Scientist: The target is a transposase from Chryseobacterium, possibly just one domain of it, and the binder is an antibody Fv.

Target: MNIKNIHIGNMIRCKVEEHQISIERISRFLNRTDDEIEMMYQAKSIDTDVLLKWCKLLKFDFFRFYTGHLILYAPQARIDNTTGKNGNTMVFRKSIYTQEVKDFILEKIERGTMTASEVVDRYKIPKTTLYKWLKKI

Starting design: VH: QVQLQESGPGLVKPSQTLSLTCSFSGFSSSISGLKLGWIRQPSGKGLEWLAYIRLDGEKYYNPSLKSRLTISKDTSKNQVSLKITSVTAADTAVYFCARLRRGILPYWGQGTLVTVSS VL: DIQMTQSTSSLSASVGDRVTITCRASQRIGIDVAWYQQKPGKAVKLLIYYMELLKSGVPSRFSGSGSGTDYTLTISSLQQEDFATYFCQQHYYQTTTFGQGTKLEIK

A model of the two together, with the target as the first chain:
């Protein structure tokens, strides 16, 4: 998987095919012509307001592909998500590491271009998480 | 059953070239990304890595010995070979073949003794 | 180059003892440490990798830990088959290096 070269139009088209949604429904929901929708399938980038409409239509979070990149460049500060913190903060409990991020990191370690210690330090991945990925030697 | 077996000459005269072969088997996945390497141990001394080769072609040598080392592969025979030129008594050691992964050596051969002597 | 120093070359112990073997790295290397067991006439065995992960098939009496640049291999209850030489290894750089070895002998 090439995490750095997201083709968002391809990903949307694959999800449309999985959901079997008619072009007529898509066209009405997005307020776009059939030709405009076909152009979106070919596009490597899309306006974020349009992408949000696609997420709503398909009940799928396409923004995860981009936040996967952000984990590599802007690691989030650690947050205690158990209790007692500001109630206005939304905390996701799903795994934040997509398969694409895991594959990227494992390839760097496997090739020797980055060590496991450097991965922990640079990407702020907890060592216990990394151990799960590296357990088979 | 991962298996690594070293084969070597036993005795080599000074100034000659030492040739070693490692036969490998029992790897269940694609072998193109497999790394195999050579480590030596002089009698009563520590371990010194020498070189490794990734079977898709990438090679690495210990910089202190690089001018004397050549590592090669023959994937049709499941073999990796090491040559050390211009040997001296300092090259007398047990030579090990090992699987290398992520810098770690999870599988080693039994070793083969090579003595450099007149 | 990263030097790995095992300051104790030989250690005597009895069956049942708790044994600790130490290794110091010349710089910070995080979790990129492995431990090996060597017996005469046998293949070298990996025991511990990434500082504390136990290789499949290695008895649970073996464990690894580390703090700063100091690393330890611990055998919680020594068995007859554990008398061997033990090496630490750094795999932080591609030019991997080993400690000098600690020979564990029966008292």
């Amino acid at each position: 998987m090439n995490i750095k070269n997201i083709h968002i139009g391809n990903m949307i088209r694959c999800k449309v095919e999985e959901h079997q949604i008619s072009i007529e429904r898509i066209s009405r929901f997005l307020n776009r012509t059939d030709d405009e929708i076909e152009m979106m399938y070919q596009a490597k980038s899309i306006d974020t307001d349009v992408l949000l409409k696609w997420c709503k239509l398909l009940k799928f979070d396409f923004f995860r592909f981009y936040t996967g990149h952000l984990i590599l460049y802007a690691p989030q500060a650690r947050i205690d998500n158990t209790t007692g913190k500001n109630g206005n903060t939304m905390v996701f409990r799903k795994s934040i590491y997509t398969q694409e991020v895991k594959d990227f990191i494992l390839e760097k370690i496997e090739r020797g271009t980055m060590t496991a210690s450097e991965v922990v330090d640079r990407y702020k991945i907890p060592k216990t998480t990394l151990y799960k990925w590296l357990k088979k030697i | 059953q991962v298996q690594l077996q070293e084969s070597g000459p036993g005795l080599v005269k000074p100034s000659q070239t030492l040739s070693l072969t490692c036969s490998f088997s029992g790897f269940s996945s694609s072998i193109s990304g497999l790394k195999l390497g050579w480590i030596r141990q002089p009698s009563g001394k520590g371990l010194e890595w020498l070189a490794y080769i990734r079977l898709d072609g990438e090679k690495y040598y210990n910089p202190s010995l690089k001018s004397r080392l050549t590592i090669s592969k023959d994937t049709s025979k499941n073999q990796v070979s090491l040559k050390i030129t211009s040997v001296t008594a300092a090259d007398t050691a047990v030579y090990f073949c090992a699987r290398l992964r992520r810098g770690i050596l999870p599988y080693w051969g039994q070793g083969t003794l090579v003595t450099v002597s007149s | 180059d990263i030097q790995m120093t095992q300051s104790t070359s030989s250690l005597s112990a009895s069956v049942g003892d708790r044994v600790t073997i130490t290794c110091r790295a010349s710089q910070r290397i995080g979790i990129d440490v492995a431990w090996y067991q060597q017996k005469p006439g046998k293949a070298v065995k990996l025991l511990i990798y990434y500082m504390e992960l136990l290789k499949s098939g290695v008895p649970s009496r073996f464990s690894g830990s580390g703090s700063g640049t100091d690393y330890t291999l611990t055998i919680s209850s020594l068995q007859q088959e554990d008398f061997a030489t033990y090496f630490c290894q750094q795999h932080y750089y591609q030019t991997t290096t080993f400690g000098q070895g600690t020979k564990l002998e029966i008292k």

How does the antibody sit?

Colleague: Every structure and outcome here is predicted by a model, and none is measured. Numbering is sequential along each chain, with no antibody scheme applied.

The Fv covers helices and loops at the target's C-terminal end. Heavy-chain Arg101 and Arg102 form salt bridges with target Glu110. The light-chain CDR-L1 lies along target Thr115 to Ser117, while CDR-L2 meets target Lys127, Tyr131 and Leu134. Both chains touch the target's terminal Ile137.

Scientist: What does heavy-chain R54F do?

Colleague: This CDR-H2 arginine sits near another positive charge, target Arg111. The variant is about level by the score, so the starting design remains the template. Phenylalanine rests against Arg111, but removing the like-charge pairing apparently offers little by itself.

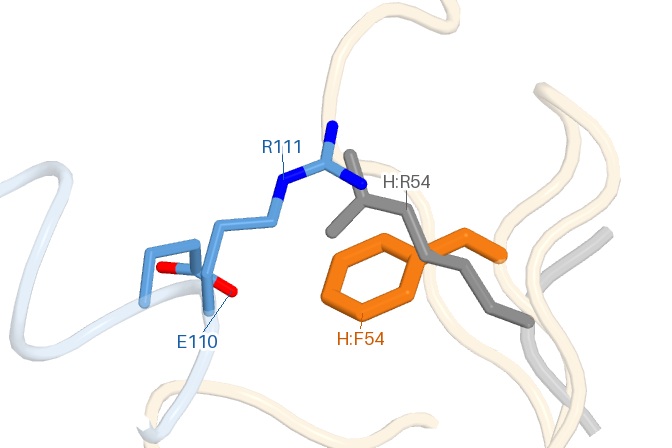
Heavy-chain R54F, with the old side chain in gray, the new one in orange, and target Glu110 and Arg111 in blue. The close-ups each come from a single predicted structure, whose polar contacts are dashed; the text goes by what most predictions agree on, which may be fewer bonds.

Scientist: And heavy-chain D56K, in the same loop?

Colleague: The aspartate only grazes target Arg111. The substitution is computed to be neutral and is not kept. Lysine puts a like charge near Arg111, perhaps tolerated because both side chains are flexible.

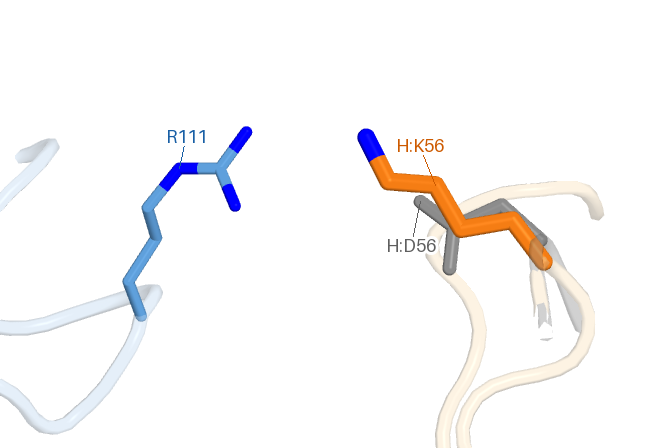
Heavy-chain D56K beside target Arg111.

Scientist: What about heavy-chain R54F+R102Y with light-chain D32E?

Colleague: Heavy-chain Arg54 is near target Arg111. Heavy-chain Arg102, in CDR-H3, lies against target Ile109, Glu110 and Leu134, with its salt bridge and hydrogen bonds to the backbone of Leu134 and Lys136. Light-chain Asp32, in CDR-L1, hydrogen-bonds to target Thr115 and Ser117. This variant is superior by the score and becomes the template.

Heavy-chain Tyr102 nestles among target Leu106, Ile109, Glu110, Leu134 and Ile137, its backbone hydrogen-bonding to Glu110. Heavy-chain Phe54 contacts target Glu110 and Arg111, and heavy-chain Glu58 gains a salt bridge to that arginine. Light-chain Glu32 touches target Thr115 and bonds to the backbone of Ala116, although CDR-L1 loses its hydrogen bonds to Ser117. A ring plausibly suits the largely hydrophobic patch around target Ile109 better than arginine does, but no single substitution can take the credit.

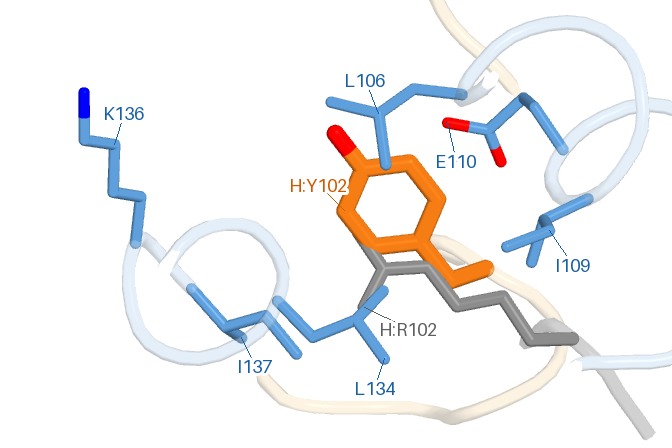
Heavy-chain R102Y among target Leu106, Ile109, Glu110, Leu134, Lys136 and Ile137.

Scientist: How does heavy-chain Y60F fare on that template?

Colleague: This CDR-H2 tyrosine has only a glancing contact with target Arg111. The score is essentially unchanged, and the template stays. Phenylalanine is equally peripheral, suggesting that the hydroxyl contributes little.

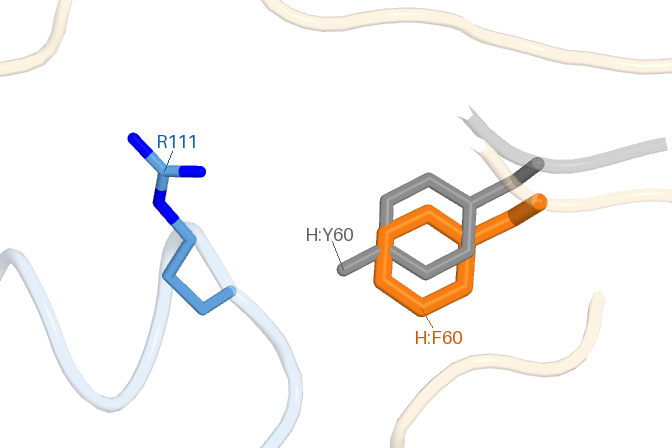
Heavy-chain Y60F near target Arg111.

Scientist: What happens with light-chain I31L?

Colleague: The isoleucine, in CDR-L1, lies against target Ala116 and Tyr131. The substitution is computed to be favorable and joins the template. Leucine touches target Ala116 and Lys127, while light-chain Tyr50 gains packing against target Tyr131 and heavy-chain Pro106 loses contact with target Ile137. Moving the side chain's branch point may let its neighbors settle better against the helix.

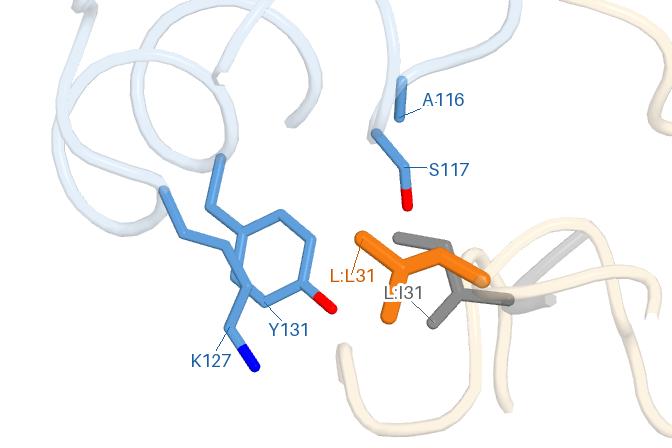
Light-chain I31L with target Ala116, Ser117, Lys127 and Tyr131.

Scientist: And light-chain Y50S?

Colleague: This CDR-L2 tyrosine spans target Ala116, Tyr131 and Leu134, and its backbone hydrogen-bonds to Tyr131. The variant is far inferior by the score and is dropped. Serine retains only packing against Tyr131. Light-chain Leu31 also loses target Ala116, and light-chain Glu32 loses both its contacts. The ring probably fills space between the target's helices and supports the neighboring CDR-L1.

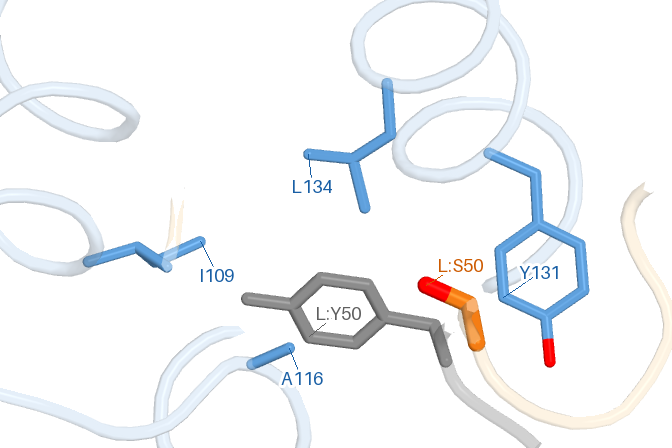
Light-chain Y50S facing target Ile109, Ala116, Tyr131 and Leu134.

Scientist: What does heavy-chain Y102F show?

Colleague: The tyrosine occupies the patch formed by target Leu106, Ile109, Glu110, Leu134 and Ile137. The variant ties roughly with the template, so tyrosine stays. Phenylalanine keeps those contacts and the backbone hydrogen bond to Glu110, which implies that the hydroxyl is dispensable.

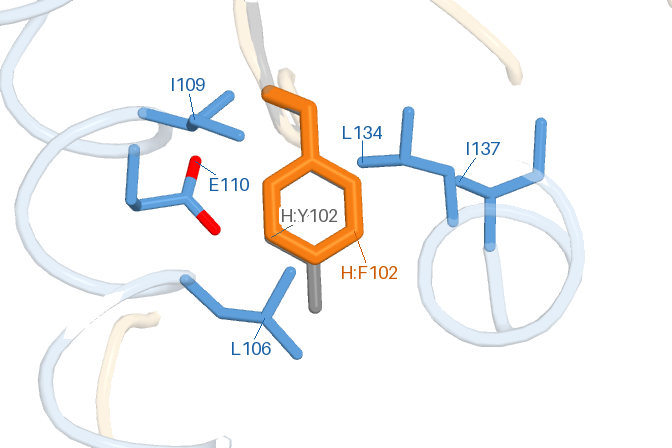
Heavy-chain Y102F among target Leu106, Ile109, Glu110, Leu134 and Ile137.

Scientist: How about heavy-chain K35Y+Y102W+Y107M?

Colleague: Heavy-chain Tyr102 sits in that same patch. Heavy-chain Lys35, in CDR-H1, brushes target Glu110, and heavy-chain Tyr107, in CDR-H3, brushes target Ile137. The combination is computed to be neutral and is not carried forward.

The new tyrosine leans on target Glu110, tryptophan keeps the patch contacts and adds a hydrogen bond to Glu110, and methionine makes no lasting contact. Light-chain Leu31 loses target Ala116. The patch seems to have room for a larger ring, though gains and losses could be cancelling.

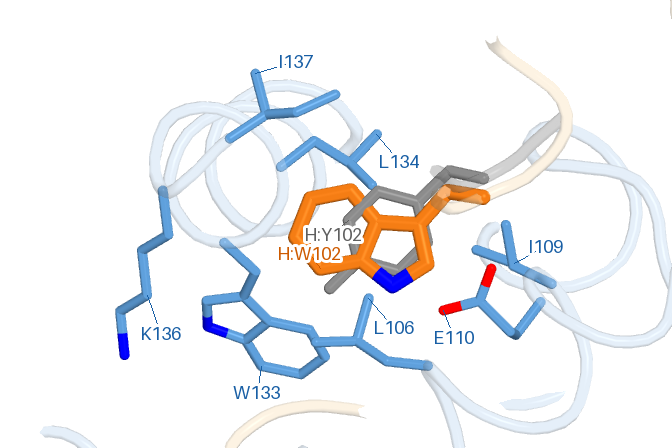
Heavy-chain Y102W with target Leu106, Ile109, Glu110, Trp133, Leu134, Lys136 and Ile137.

Scientist: What comes of light-chain L53F?

Colleague: This CDR-L2 leucine rests on target Tyr131 and Lys135. The substitution is computed to be strongly unfavorable, so leucine stays. Phenylalanine touches the same residues, but light-chain Tyr50 and Glu52 both lose their hydrogen bonds to target Tyr131, and the glutamate loses its packing there too. The bulkier ring probably disturbs the arrangement around that tyrosine. A substitution can keep its own contacts while costing its neighbors theirs.

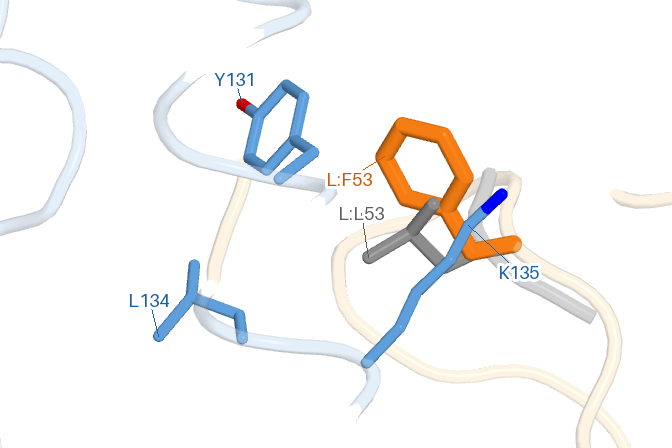
Light-chain L53F beside target Tyr131, Leu134 and Lys135.

Scientist: And heavy-chain F54R+Y107F with light-chain G30R?

Colleague: Heavy-chain Phe54 contacts target Glu110 and Arg111. Heavy-chain Tyr107 hardly reaches target Ile137, and light-chain Gly30, in CDR-L1, just skims target Ser117. By the score this variant is markedly inferior, and it is set aside.

Heavy-chain Arg54 forms a salt bridge with target Glu107 but lies against the like-charged Arg111. Heavy-chain Phe107 has no stable contact. Light-chain Arg30 touches target Ser117 and pairs with Asp121. Charge repulsion or the loss of glycine's backbone freedom might outweigh the new salt bridges, but the contacts do not identify the cause.

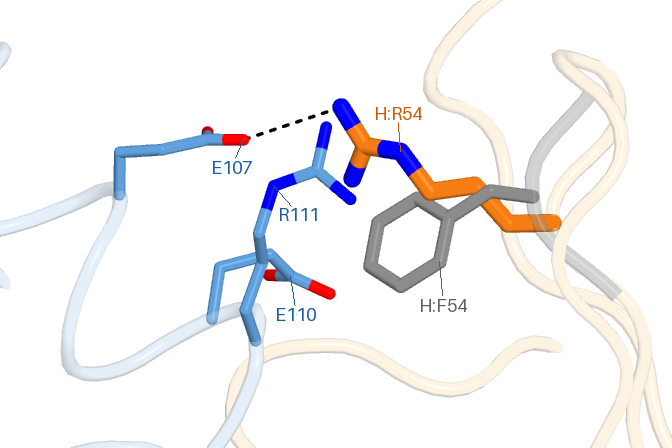
Heavy-chain F54R with target Glu107, Glu110 and Arg111.

Scientist: What does heavy-chain D56Y do?

Colleague: In the current template, the aspartate forms a salt bridge with target Arg111. The variant is comparable by the score and is not adopted. Tyrosine hydrogen-bonds to Arg111 and lies against it, apparently an even trade.

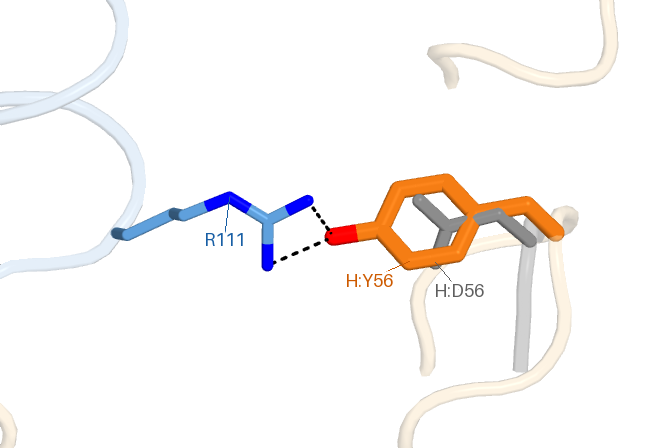
Heavy-chain D56Y next to target Arg111.

Scientist: How does light-chain Y92D compare?

Colleague: This CDR-L3 tyrosine sits against target Thr115. The variant is inferior by the score, so the template holds. Aspartate scarcely reaches Thr115, and light-chain Tyr50 loses its packing against target Tyr131. A short, charged side chain probably cannot replace the surface that the ring provides.

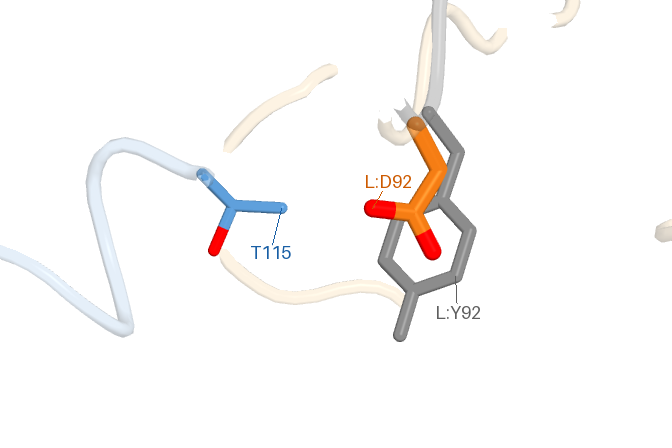
Light-chain Y92D near target Thr115.

Scientist: And next door, light-chain Y93R?

Colleague: That tyrosine contacts target Thr113, Thr115 and Glu118, with a hydrogen bond to Glu118. The computed effect is negligible, and tyrosine is retained. Arginine keeps Thr115 and forms a salt bridge with Glu118, which may offset the lost packing.

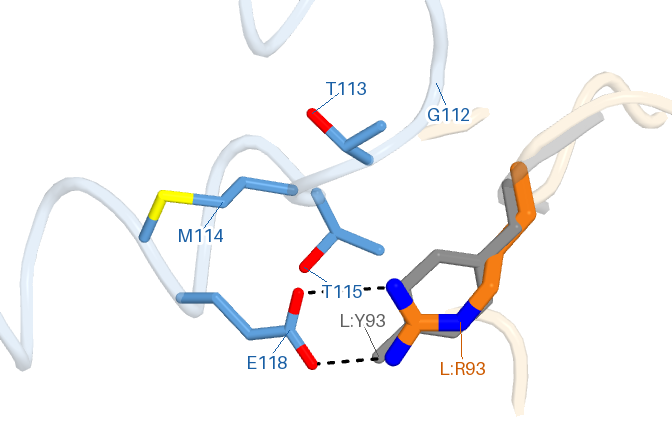
Light-chain Y93R with target Gly112, Thr113, Met114, Thr115 and Glu118.

Scientist: What about light-chain K55F?

Colleague: This CDR-L2 lysine lies along target Ile137. The score hardly moves, and the template is unchanged. Phenylalanine touches the same residue, so either a ring or lysine's hydrocarbon stem seems adequate.

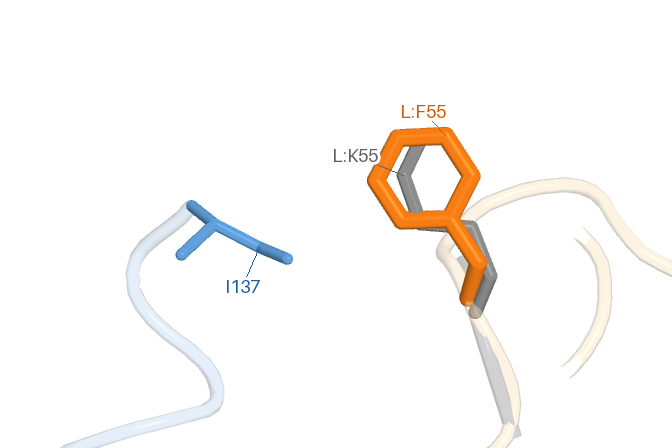
Light-chain K55F beside target Ile137.

Scientist: How does light-chain Y50W fare?

Colleague: The tyrosine contacts target Ala116, Tyr131 and Leu134. The variant is on a par with the template and does not replace it. Tryptophan preserves those contacts and the backbone hydrogen bond, and also reaches target Ile109, while light-chain Leu31 trades target Ala116 for Tyr131. Taken with the serine result, this suggests that the site needs a large side chain but gains nothing from exceeding tyrosine.

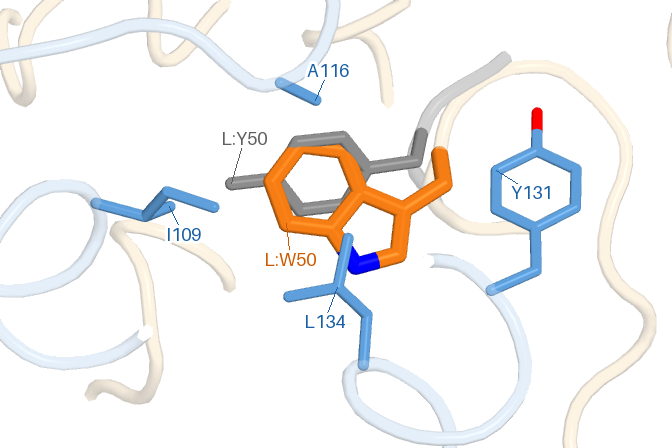
Light-chain Y50W facing target Ile109, Ala116, Tyr131 and Leu134.

Scientist: What happens with heavy-chain D56K+Y102R and light-chain E32D?

Colleague: Heavy-chain Asp56 pairs with target Arg111, heavy-chain Tyr102 fills the hydrophobic patch, and light-chain Glu32 meets target Thr115 and the backbone of Ala116. The combination is computed to be highly unfavorable and is discarded. The model cannot place this variant reliably, so there are no new contacts to interpret. It reverses two substitutions from the earlier favorable combination and flips the charge of a salt-bridge partner, and any of these could contribute.

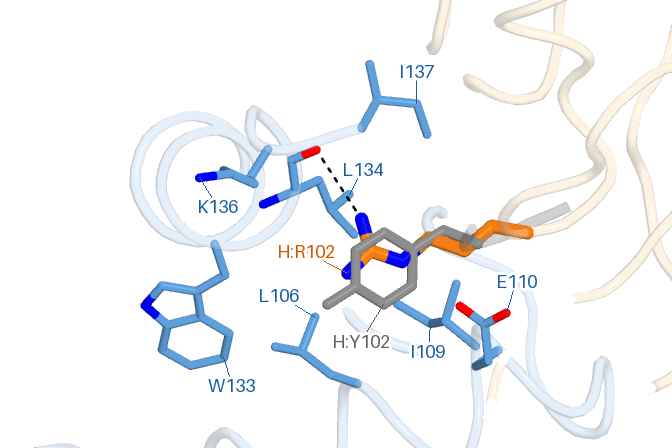
Heavy-chain Y102R with target Leu106, Ile109, Glu110, Trp133, Leu134, Lys136 and Ile137.

Scientist: And light-chain E32Y?

Colleague: The glutamate touches target Thr115 and hydrogen-bonds to the backbone of Ala116. This variant is far inferior by the score, and glutamate stays. Its placement on the target is too uncertain for contacts to explain the result. One possibility is that a bulky ring fits poorly where a carboxylate approaches the target's backbone.

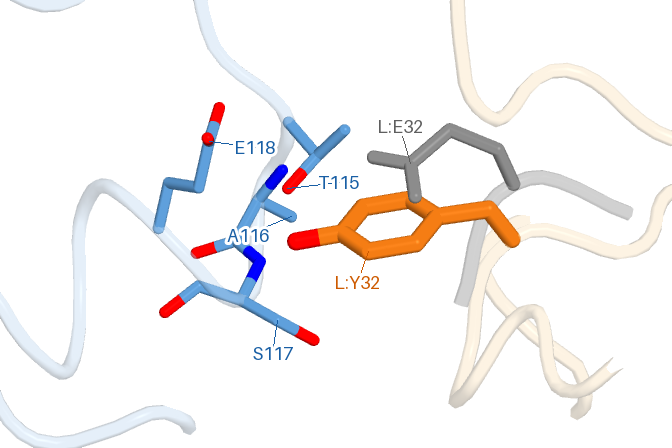
Light-chain E32Y laid onto the template's pose, with target Thr115, Ala116, Ser117 and Glu118.

Scientist: Which design comes out best overall?

Colleague: The one carrying heavy-chain R54F+R102Y and light-chain I31L+D32E. It is far superior to the start by the score, and its interface is predicted with confidence.

Final design: VH: QVQLQESGPGLVKPSQTLSLTCSFSGFSSSISGLKLGWIRQPSGKGLEWLAYIFLDGEKYYNPSLKSRLTISKDTSKNQVSLKITSVTAADTAVYFCARLRYGILPYWGQGTLVTVSS VL: DIQMTQSTSSLSASVGDRVTITCRASQRIGLEVAWYQQKPGKAVKLLIYYMELLKSGVPSRFSGSGSGTDYTLTISSLQQEDFATYFCQQHYYQTTTFGQGTKLEIK

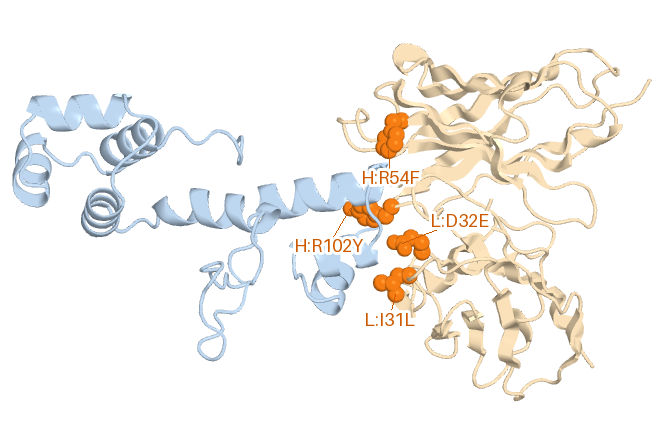
The whole final complex, with the target in pale blue, the binder in pale orange, and side chains that differ from the start as orange spheres.

Scientist: So what does this target want from a binder?

Colleague: The predictions favor two aromatic anchors. One is heavy-chain position 102, where tyrosine, phenylalanine and probably tryptophan suit target Leu106, Ile109, Leu134 and Ile137. The other is tyrosine or tryptophan at light-chain position 50, against target Ala116, Tyr131 and Leu134. Around them, the favored light-chain residues are leucine at 31 and 53, glutamate at 32 reaching the target's backbone, and tyrosine at 92. Heavy-chain Phe54, Asp56 and Glu58 surround target Arg111, though single substitutions tried in that loop change little, as do those at light-chain 55 and 93.

In the light chain, the predictions disfavor serine at 50, aspartate at 92, and the rings tried at 32 and 53. Both combinations that restore arginine at heavy-chain 54 or 102 also fare poorly. Overall, they favor well-fitted packing and intact hydrogen bonds around target Ala116 and Tyr131 over simply adding salt bridges.